Target, an anti-anti-sigma factor from Amycolatopsis: MKDLAPSDHGNDMTCTVMCTAESTVVAVTGSLDGTAAGHLLSRLTEEIALRPRALIVDLTRVSFCSAQCLRSLLVASADAHAVGVPCVNVSDQRAVRRPVSLLELDQLLQVHDNVAAARKWLSVVHNISTTNG

Starting minibinder, 74 residues: FEEEYRELRRLAEAGPEDPEAARELLRRILRLIGDVRMAITGENAEELHRLSREIRRIFDRVAGAWPNVFAAVF

Predicted structure:
């Protein structure tokens, strides 16, 4: 399903949203250059407003990540925290991991190697709220 | 937050001289953005949202001047 507005010529960054009972996954594909930063933040902000049980930003198909897009990820993570939505990011690509490490964002952006690891971490967070055991 | 914003704005206007200085400045600006947004409540929302936008503006200025700040490390 690729109905994101195809344009004449330009950067193609696409977001695919998959909602489950446990989380919303926003899978990002393409190049996260400076021109993509606003769209990325806007899309994540829309998903946070829906108050999902958790938000997973899947960046495994991202080949380039600009500083502006890292800013967008940080803002989205902070906004999710403010409304009680756990937010994690997923990438095993150095194109994302290196900028995160260089800006020392590892503690501010929860980055996991794959979606399975992110889901495991999130299940630990959710299980803390269970009182009848 | 206002005092730290003014300092970071001044550093951004002076301009970092190399990629390491640019990364350090971007790191500090990102930390401030996060701290401001986490401090937003209903009573301070207008003020802190405005500050957050100003901080993001200086971030984008520095980042725009250094579009390859991470690629040069690899």
């Amino acid at each position: 399903m690729k109905d994101l507005a195809p344009s004449d010529h330009g950067n193609d960054m696409t977001c695919t949203v998959m909602c489950t009972a446990e989380s919303t996954v926003v899978a990002v594909t393409g190049s996260l250059d400076g021109t993509a930063a606003g769209h990325l933040l806007s899309r994540l902000t829309e998903e946070i407003a829906l108050r999902p049980r958790a938000l997973i930003v899947d960046l495994t198909r991202v080949s380039f990540c600009s500083a502006q897009c890292l800013r967008s990820l940080l803002v989205a993570s902070a906004d999710a925290h403010a409304v009680g939505v756990p937010c994690v990011n997923v990438s095993d690509q150095r194109a994302v991991r290196r900028p995160v490490s260089l800006l020392e964002l590892d503690q501010l952006l929860q980055v996991h190697d794959n979606v399975a690891a992110a889901r495991k971490w999130l299940s630990v967070v959710h299980n803390i709220s269970t009182t009848n055991g | 937050f206002e005092e730290e914003y003014r300092e970071l704005r001044r550093l951004a206007e002076a301009g970092p001289e190399d990629p390491e200085a640019a990364r350090e400045l971007l790191r500090r600006i990102l930390r401030l953005i996060g701290d401001v947004r986490m401090a937003i409540t209903g009573e301070n929302a207008e003020e802190l949202h405005r500050l957050s936008r100003e901080i993001r503006r200086i971030f984008d200025r520095v980042a725009g001047a250094w579009p390859n700040v991470f690629a040069a490390v690899f």

The site is mostly helical. It includes the target's nonpolar A67, L70, L74, V75, A78, P99, L102, L103, L105 and L108, along with its charged R71, D79, R98 and E104. The binder faces it with helix 2, helix 3 and the loop at its C-terminal end.

All structures and outcomes here are computed predictions, and none has been checked by experiment. Each mutant is made from the best design so far, called the parent, and compared with it. Residues belong to the binder unless marked as the target's.

## G34W

Problem: G34, in helix 2, only grazes target L74. What happens when G34W puts the largest side chain where there was none?

Solution: Predicted binding is much stronger, and this mutant becomes the parent. W34 lies against target L74, S77, A78 and L108. The indole probably fills a largely nonpolar space that glycine leaves empty.

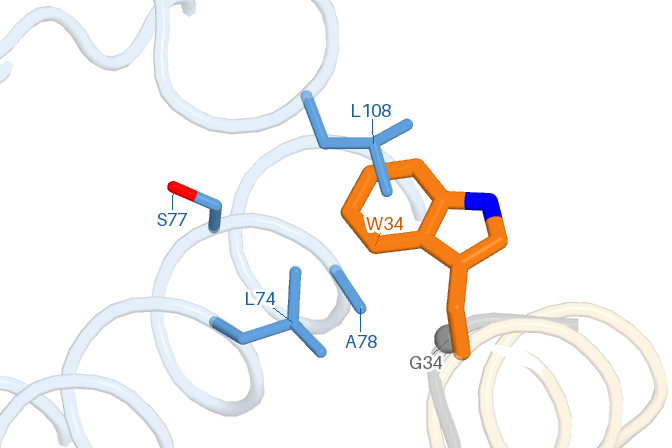
G34W, with the old residue in gray, the new one in orange, and target L74, S77, A78 and L108 in blue. These views use one predicted model apiece and draw its polar contacts as dashes; the discussion ignores those that don't recur across predictions.

## L26F/F70H

Problem: L26 in helix 2 brushes target A67 and L103, while F70 in the loop nestles among target A67, L70, P99, L102 and L103. How does L26F/F70H fare?

Solution: The pair is expected to hurt badly. H70 keeps only target A67, and F26 hardly reaches target L103. A polar ring likely suits this hydrophobic patch poorly, although the two changes cannot be separated.

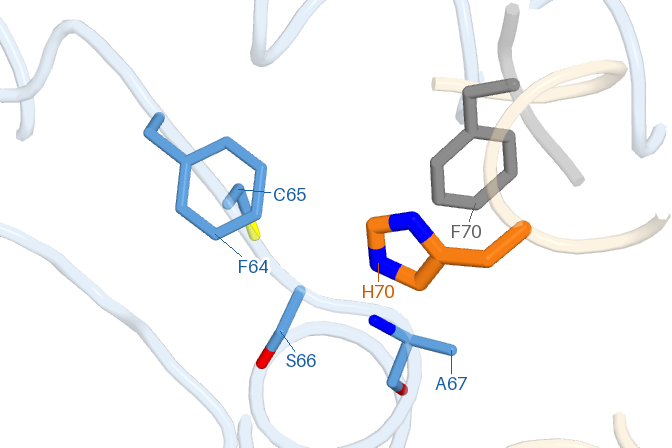
F70H near target F64, C65, S66 and A67, with the old binder overlaid on the new pose.

## W34F/A63N

Problem: W34 covers target L74, S77, A78 and L108, and A63 in helix 3 rests on target Q68. What does W34F/A63N do?

Solution: Predicted binding is weaker. N63 hydrogen-bonds to target Q68, but F34 misses target S77, and D60 loses its salt bridge to target R71. Either the smaller ring or the lost charge pair could outweigh the new bond.

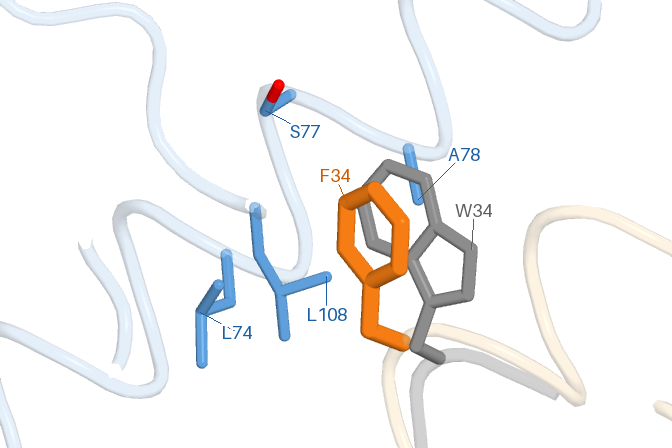
W34F beside target L74, S77, A78 and L108.

## R37E/F70V

Problem: R37 in helix 2 lies along target V75 and A78 and forms a salt bridge with target D79. F70 occupies its hydrophobic patch. What follows from R37E/F70V?

Solution: These changes are expected to hurt. E37 keeps the packing but brings a negative charge close to target D79, and V70 only skims target A67. Repulsion and an emptied patch may both contribute.

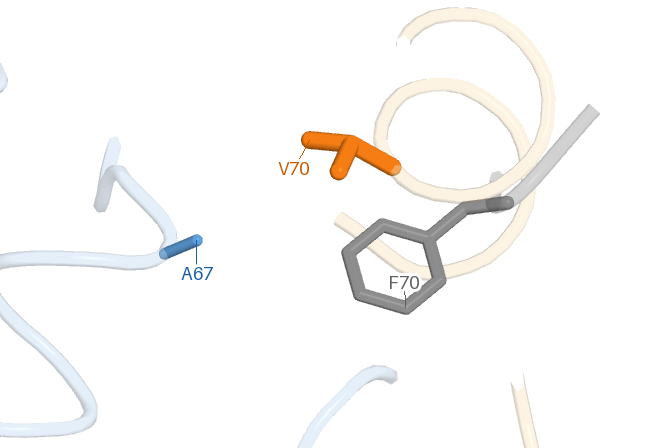
F70V and target A67, with the old binder superposed on the new pose.

## F59Q/F70M

Problem: F59 in helix 3 leans on target A67 and R71, and F70 spans the patch around target L70 and L103. How does F59Q/F70M compare with the parent?

Solution: Its predicted binding is far weaker. Q59 hydrogen-bonds to target R71 and the backbone of target A67, while M70 meets only target S66 and A67. The polar bonds apparently do not repay the lost hydrophobic contact.

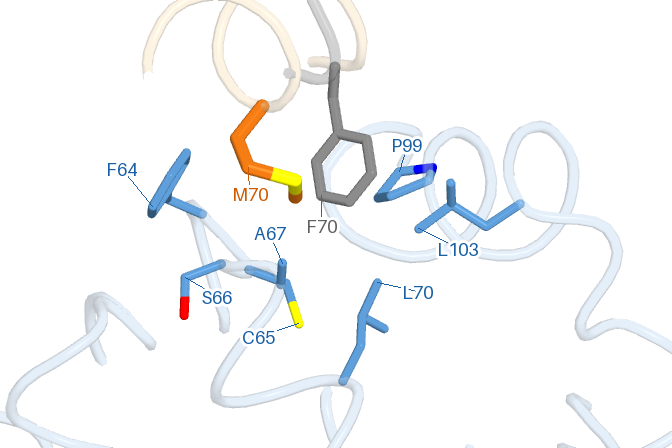
F70M with target residues including S66, A67, L70, P99 and L103.

## R23N

Problem: R23, in helix 2, rests against target L102. What is the effect of R23N alone?

Solution: The change is expected to hurt. N23 makes only glancing contact with target L102 and L103. Arginine's long hydrocarbon stem probably offers leucine a surface that short, polar asparagine cannot.

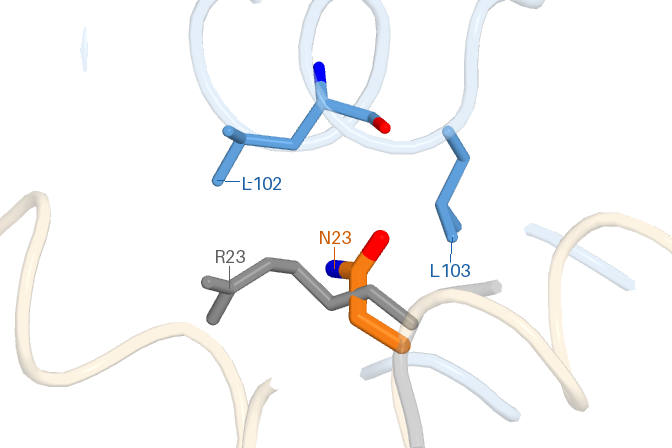
R23N next to target L102 and L103.

## F59H/D60P

Problem: F59 contacts target A67 and R71, and its helix 3 neighbor D60 pairs with the charge of that arginine. What comes of F59H/D60P?

Solution: Much weaker binding is predicted. H59 touches target A67, Q68 and R71, but P60 cannot make the salt bridge. Proline also lacks the backbone NH that a helix uses for hydrogen bonding, so it may strain helix 3. The histidine's share is unknown.

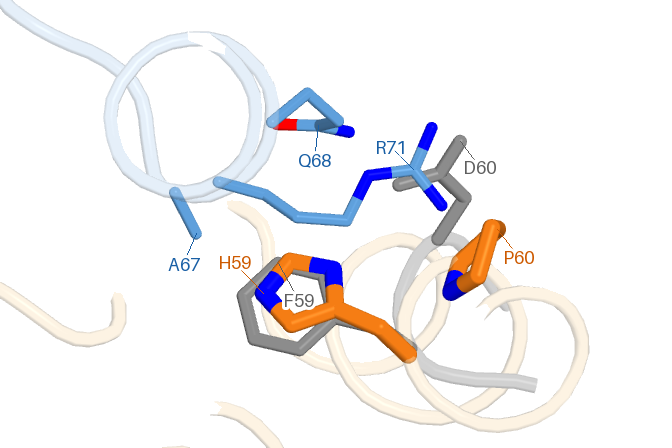
F59H/D60P facing target A67, Q68 and R71.

## I33Y/F74N

Problem: I33 in helix 2 scarcely reaches target R71 and V75, and the terminal F74 has no lasting contact with the target. Does I33Y/F74N make a difference?

Solution: It is expected to help greatly, and both changes join G34W in the parent. Y33 settles against target V75, and R56 shifts its packing from target R71 to target V75. N74 still has no steady partner, so tyrosine's longer reach is a plausible explanation, but neither change is tested alone.

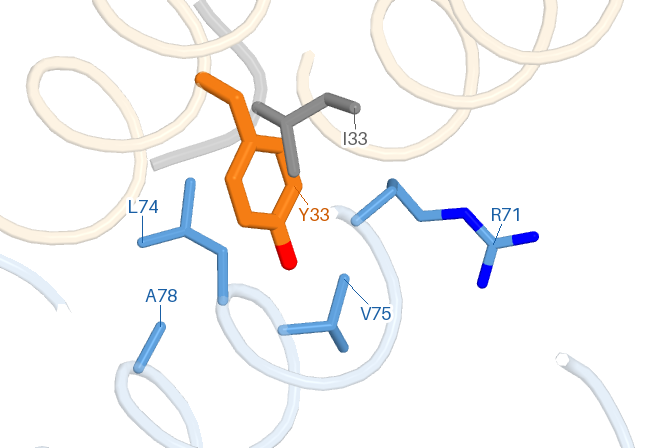
I33Y among target R71, L74, V75 and A78.

## M38W/F59E

Problem: M38 in helix 2 sits against target A78 and H81, and F59 against target A67 and R71. Where does M38W/F59E lead?

Solution: Predicted binding becomes far weaker. W38 keeps methionine's partners, while E59 gains a salt bridge with target R71 and lets go of target A67. Charge pairing may be a poor substitute for nonpolar cover here, though tryptophan's bulk could also be costly.

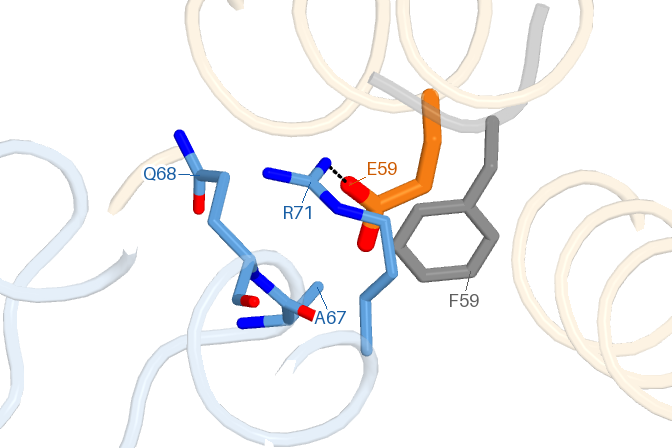
F59E beside target A67, Q68 and R71.

## G64D/F70A

Problem: G64 in helix 3 just brushes target Q68. F70 fills its patch and, in this parent, makes a backbone hydrogen bond to target R98. How does G64D/F70A turn out?

Solution: The combination is expected to hurt. D64 hydrogen-bonds to target Q68, but A70 holds only target A67 and L103. A methyl group presumably leaves much of the ring's space vacant.

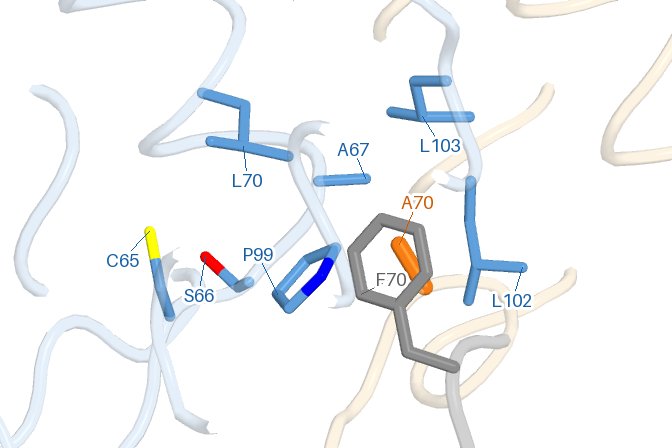
F70A with target residues including A67, L70, P99, L102 and L103.

## F59H/F70I

Problem: F59 and F70 share target A67, with the first extending to target R71 and the second into the hydrophobic patch. What does F59H/F70I bring?

Solution: Predicted binding is much weaker. H59 keeps the same partners, and I70 retains most of the patch, though it loses target L102 and the backbone bond to target R98. These modest differences do not explain so large a drop; side-chain shape and polarity may matter.

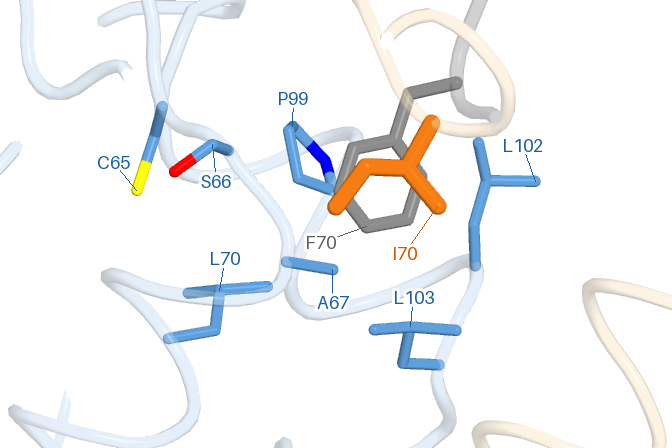
F70I with target residues including S66, A67, L70, P99, L102 and L103.

## R37W/V69I

Problem: R37 touches target A78 and pairs with target D79, while V69 in the loop grazes target A67. What is predicted for R37W/V69I?

Solution: The changes are expected to hurt severely. W37 lies on target A78, D79 and A82 and hydrogen-bonds to the backbone of target A78, but the salt bridge is gone. I69 remains marginal. As with R37E/F70V, the result suggests, without isolating it, a preference for positive charge opposite target D79.

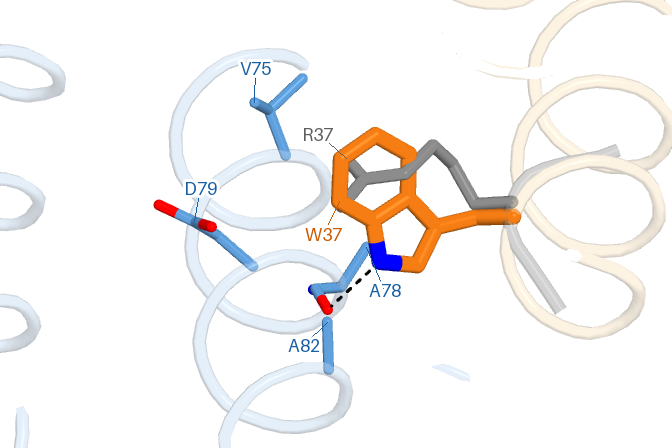
R37W near target V75, A78, D79 and A82.

## R23I/R56L

Problem: R23 rests on target L102. R56, in helix 3, touches target V75 and lies near the like charge of target R71. How does R23I/R56L perform?

Solution: Predicted binding is stronger, and both changes pass into the parent. I23 keeps the contact with target L102 that asparagine largely lost, and L56 fits against target R71 and V75. V73 also gains a backbone hydrogen bond to target R98. Removing repulsion while preserving nonpolar contact is a likely reason, though the credit belongs to the pair.

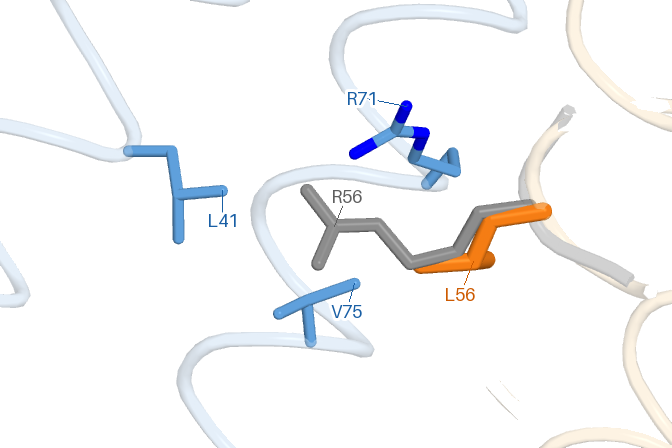
R56L with target L41, R71 and V75.

## G64N/A65G

Problem: In helix 3, G64 skims target Q68 and A65 has no steady target partner. What happens with G64N/A65G?

Solution: Predicted binding is about the same, and the parent stays. N64 hydrogen-bonds to target Q68, and G65 remains out of contact. The added bond may do little more than replace one made with water.

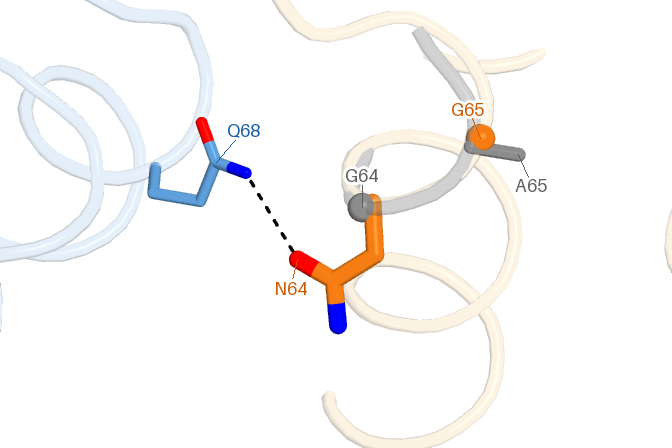
G64N/A65G and target Q68.

## A63Y/N74Q

Problem: A63 sits on target Q68, and the terminal N74 now lightly touches target R98. What does A63Y/N74Q do?

Solution: It is expected neither to help nor to hurt, and is not kept. Y63 contacts target A67 and Q68, D60 gains a hydrogen bond to target Q68, and Q74 stays peripheral. There seems to be room for a ring at position 63, with no evident reward.

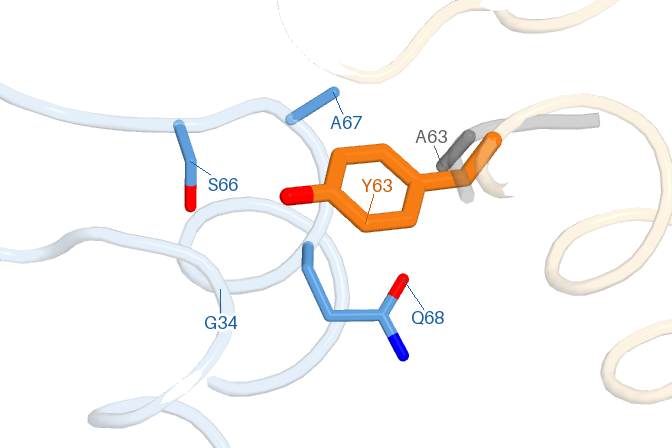
A63Y beside the target's G34, S66, A67 and Q68.

## F59M

Problem: The ring of F59 lies across target A67 and R71. How does F59M fare by itself?

Solution: Predicted binding is essentially unchanged, so the parent keeps F59. M59 meets the same target residues, suggesting that a sizable nonpolar side chain suffices here and need not be aromatic.

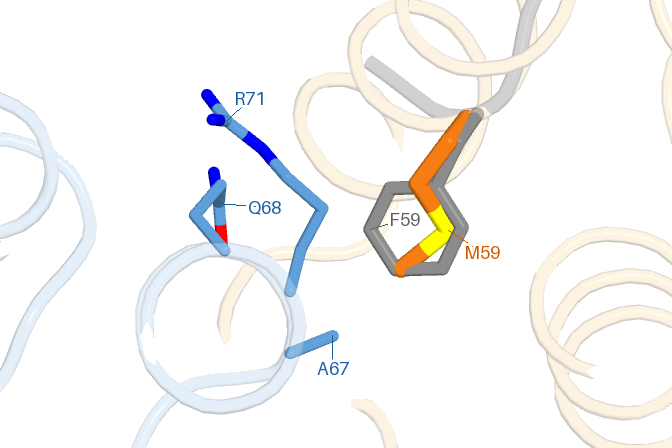
F59M facing target A67, Q68 and R71.

## G64D/A65R

Problem: G64 has only a faint contact with target Q68, and A65 has no lasting one with the target. What follows when G64D/A65R puts charges on both?

Solution: Little effect on binding is expected, and neither change is retained. D64 hydrogen-bonds to target Q68, while R65 finds no steady target partner. Since D64 is tolerated here, the earlier loss with G64D/F70A more likely comes from F70A.

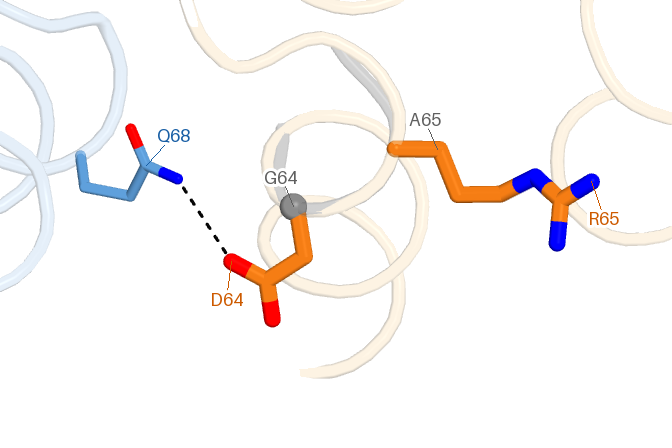
G64D/A65R near target Q68.

## Y33H/F59Q

Problem: Y33 now rests on target L74 and V75, and F59 on target A67 and R71. What is the outcome of Y33H/F59Q?

Solution: Weaker binding is predicted. H33 touches target R71 and V75 but leaves target L74, and L56 loses target V75. Q59 again hydrogen-bonds to target R71 and the backbone of target A67. Both changes make the interface more polar, which probably suits this surface less well.

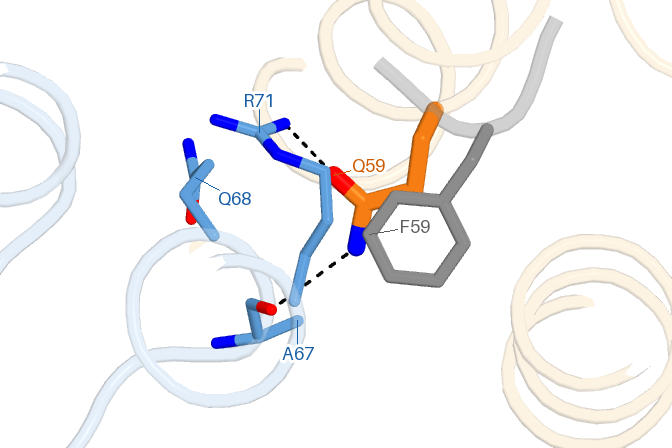
F59Q alongside target A67, Q68 and R71.

## What the target wants

The best design overall is R23I/I33Y/G34W/R56L/F74N. Its interface is modelled with confidence, and its predicted binding is much stronger than that of the start.

Final sequence: FEEEYRELRRLAEAGPEDPEAAIELLRRILRLYWDVRMAITGENAEELHRLSREILRIFDRVAGAWPNVFAAVN

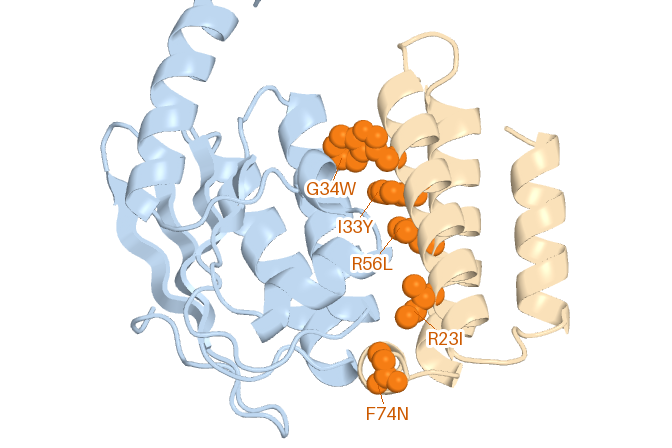
The whole final complex, with the target in pale blue, the binder in pale orange and the side chains that differ from the start as orange spheres.

The predictions favor broad nonpolar coverage. On helix 2, the clearest case is tryptophan at 34, against target L74, S77, A78 and L108. Paired changes also support tyrosine at 33 and leucine at 56 near target V75. Position 23 does best with enough hydrocarbon to reach target L102, and position 59 accepts phenylalanine or methionine over target A67 and R71. In the loop, phenylalanine at 70 appears to suit the patch of target L70, P99, L102 and L103: every mutant replacing it has weaker predicted binding, though each carries a second change.

Around this core, the favored designs keep complementary charges, with R37 opposite target D79, D60 opposite target R71, and R27, which is never varied, opposite target E104. The predictions argue against like charges beside target D79 or R71, proline within helix 3, and trading nonpolar packing for polar bonds. Extra hydrogen bonds to target Q68 bring no evident gain.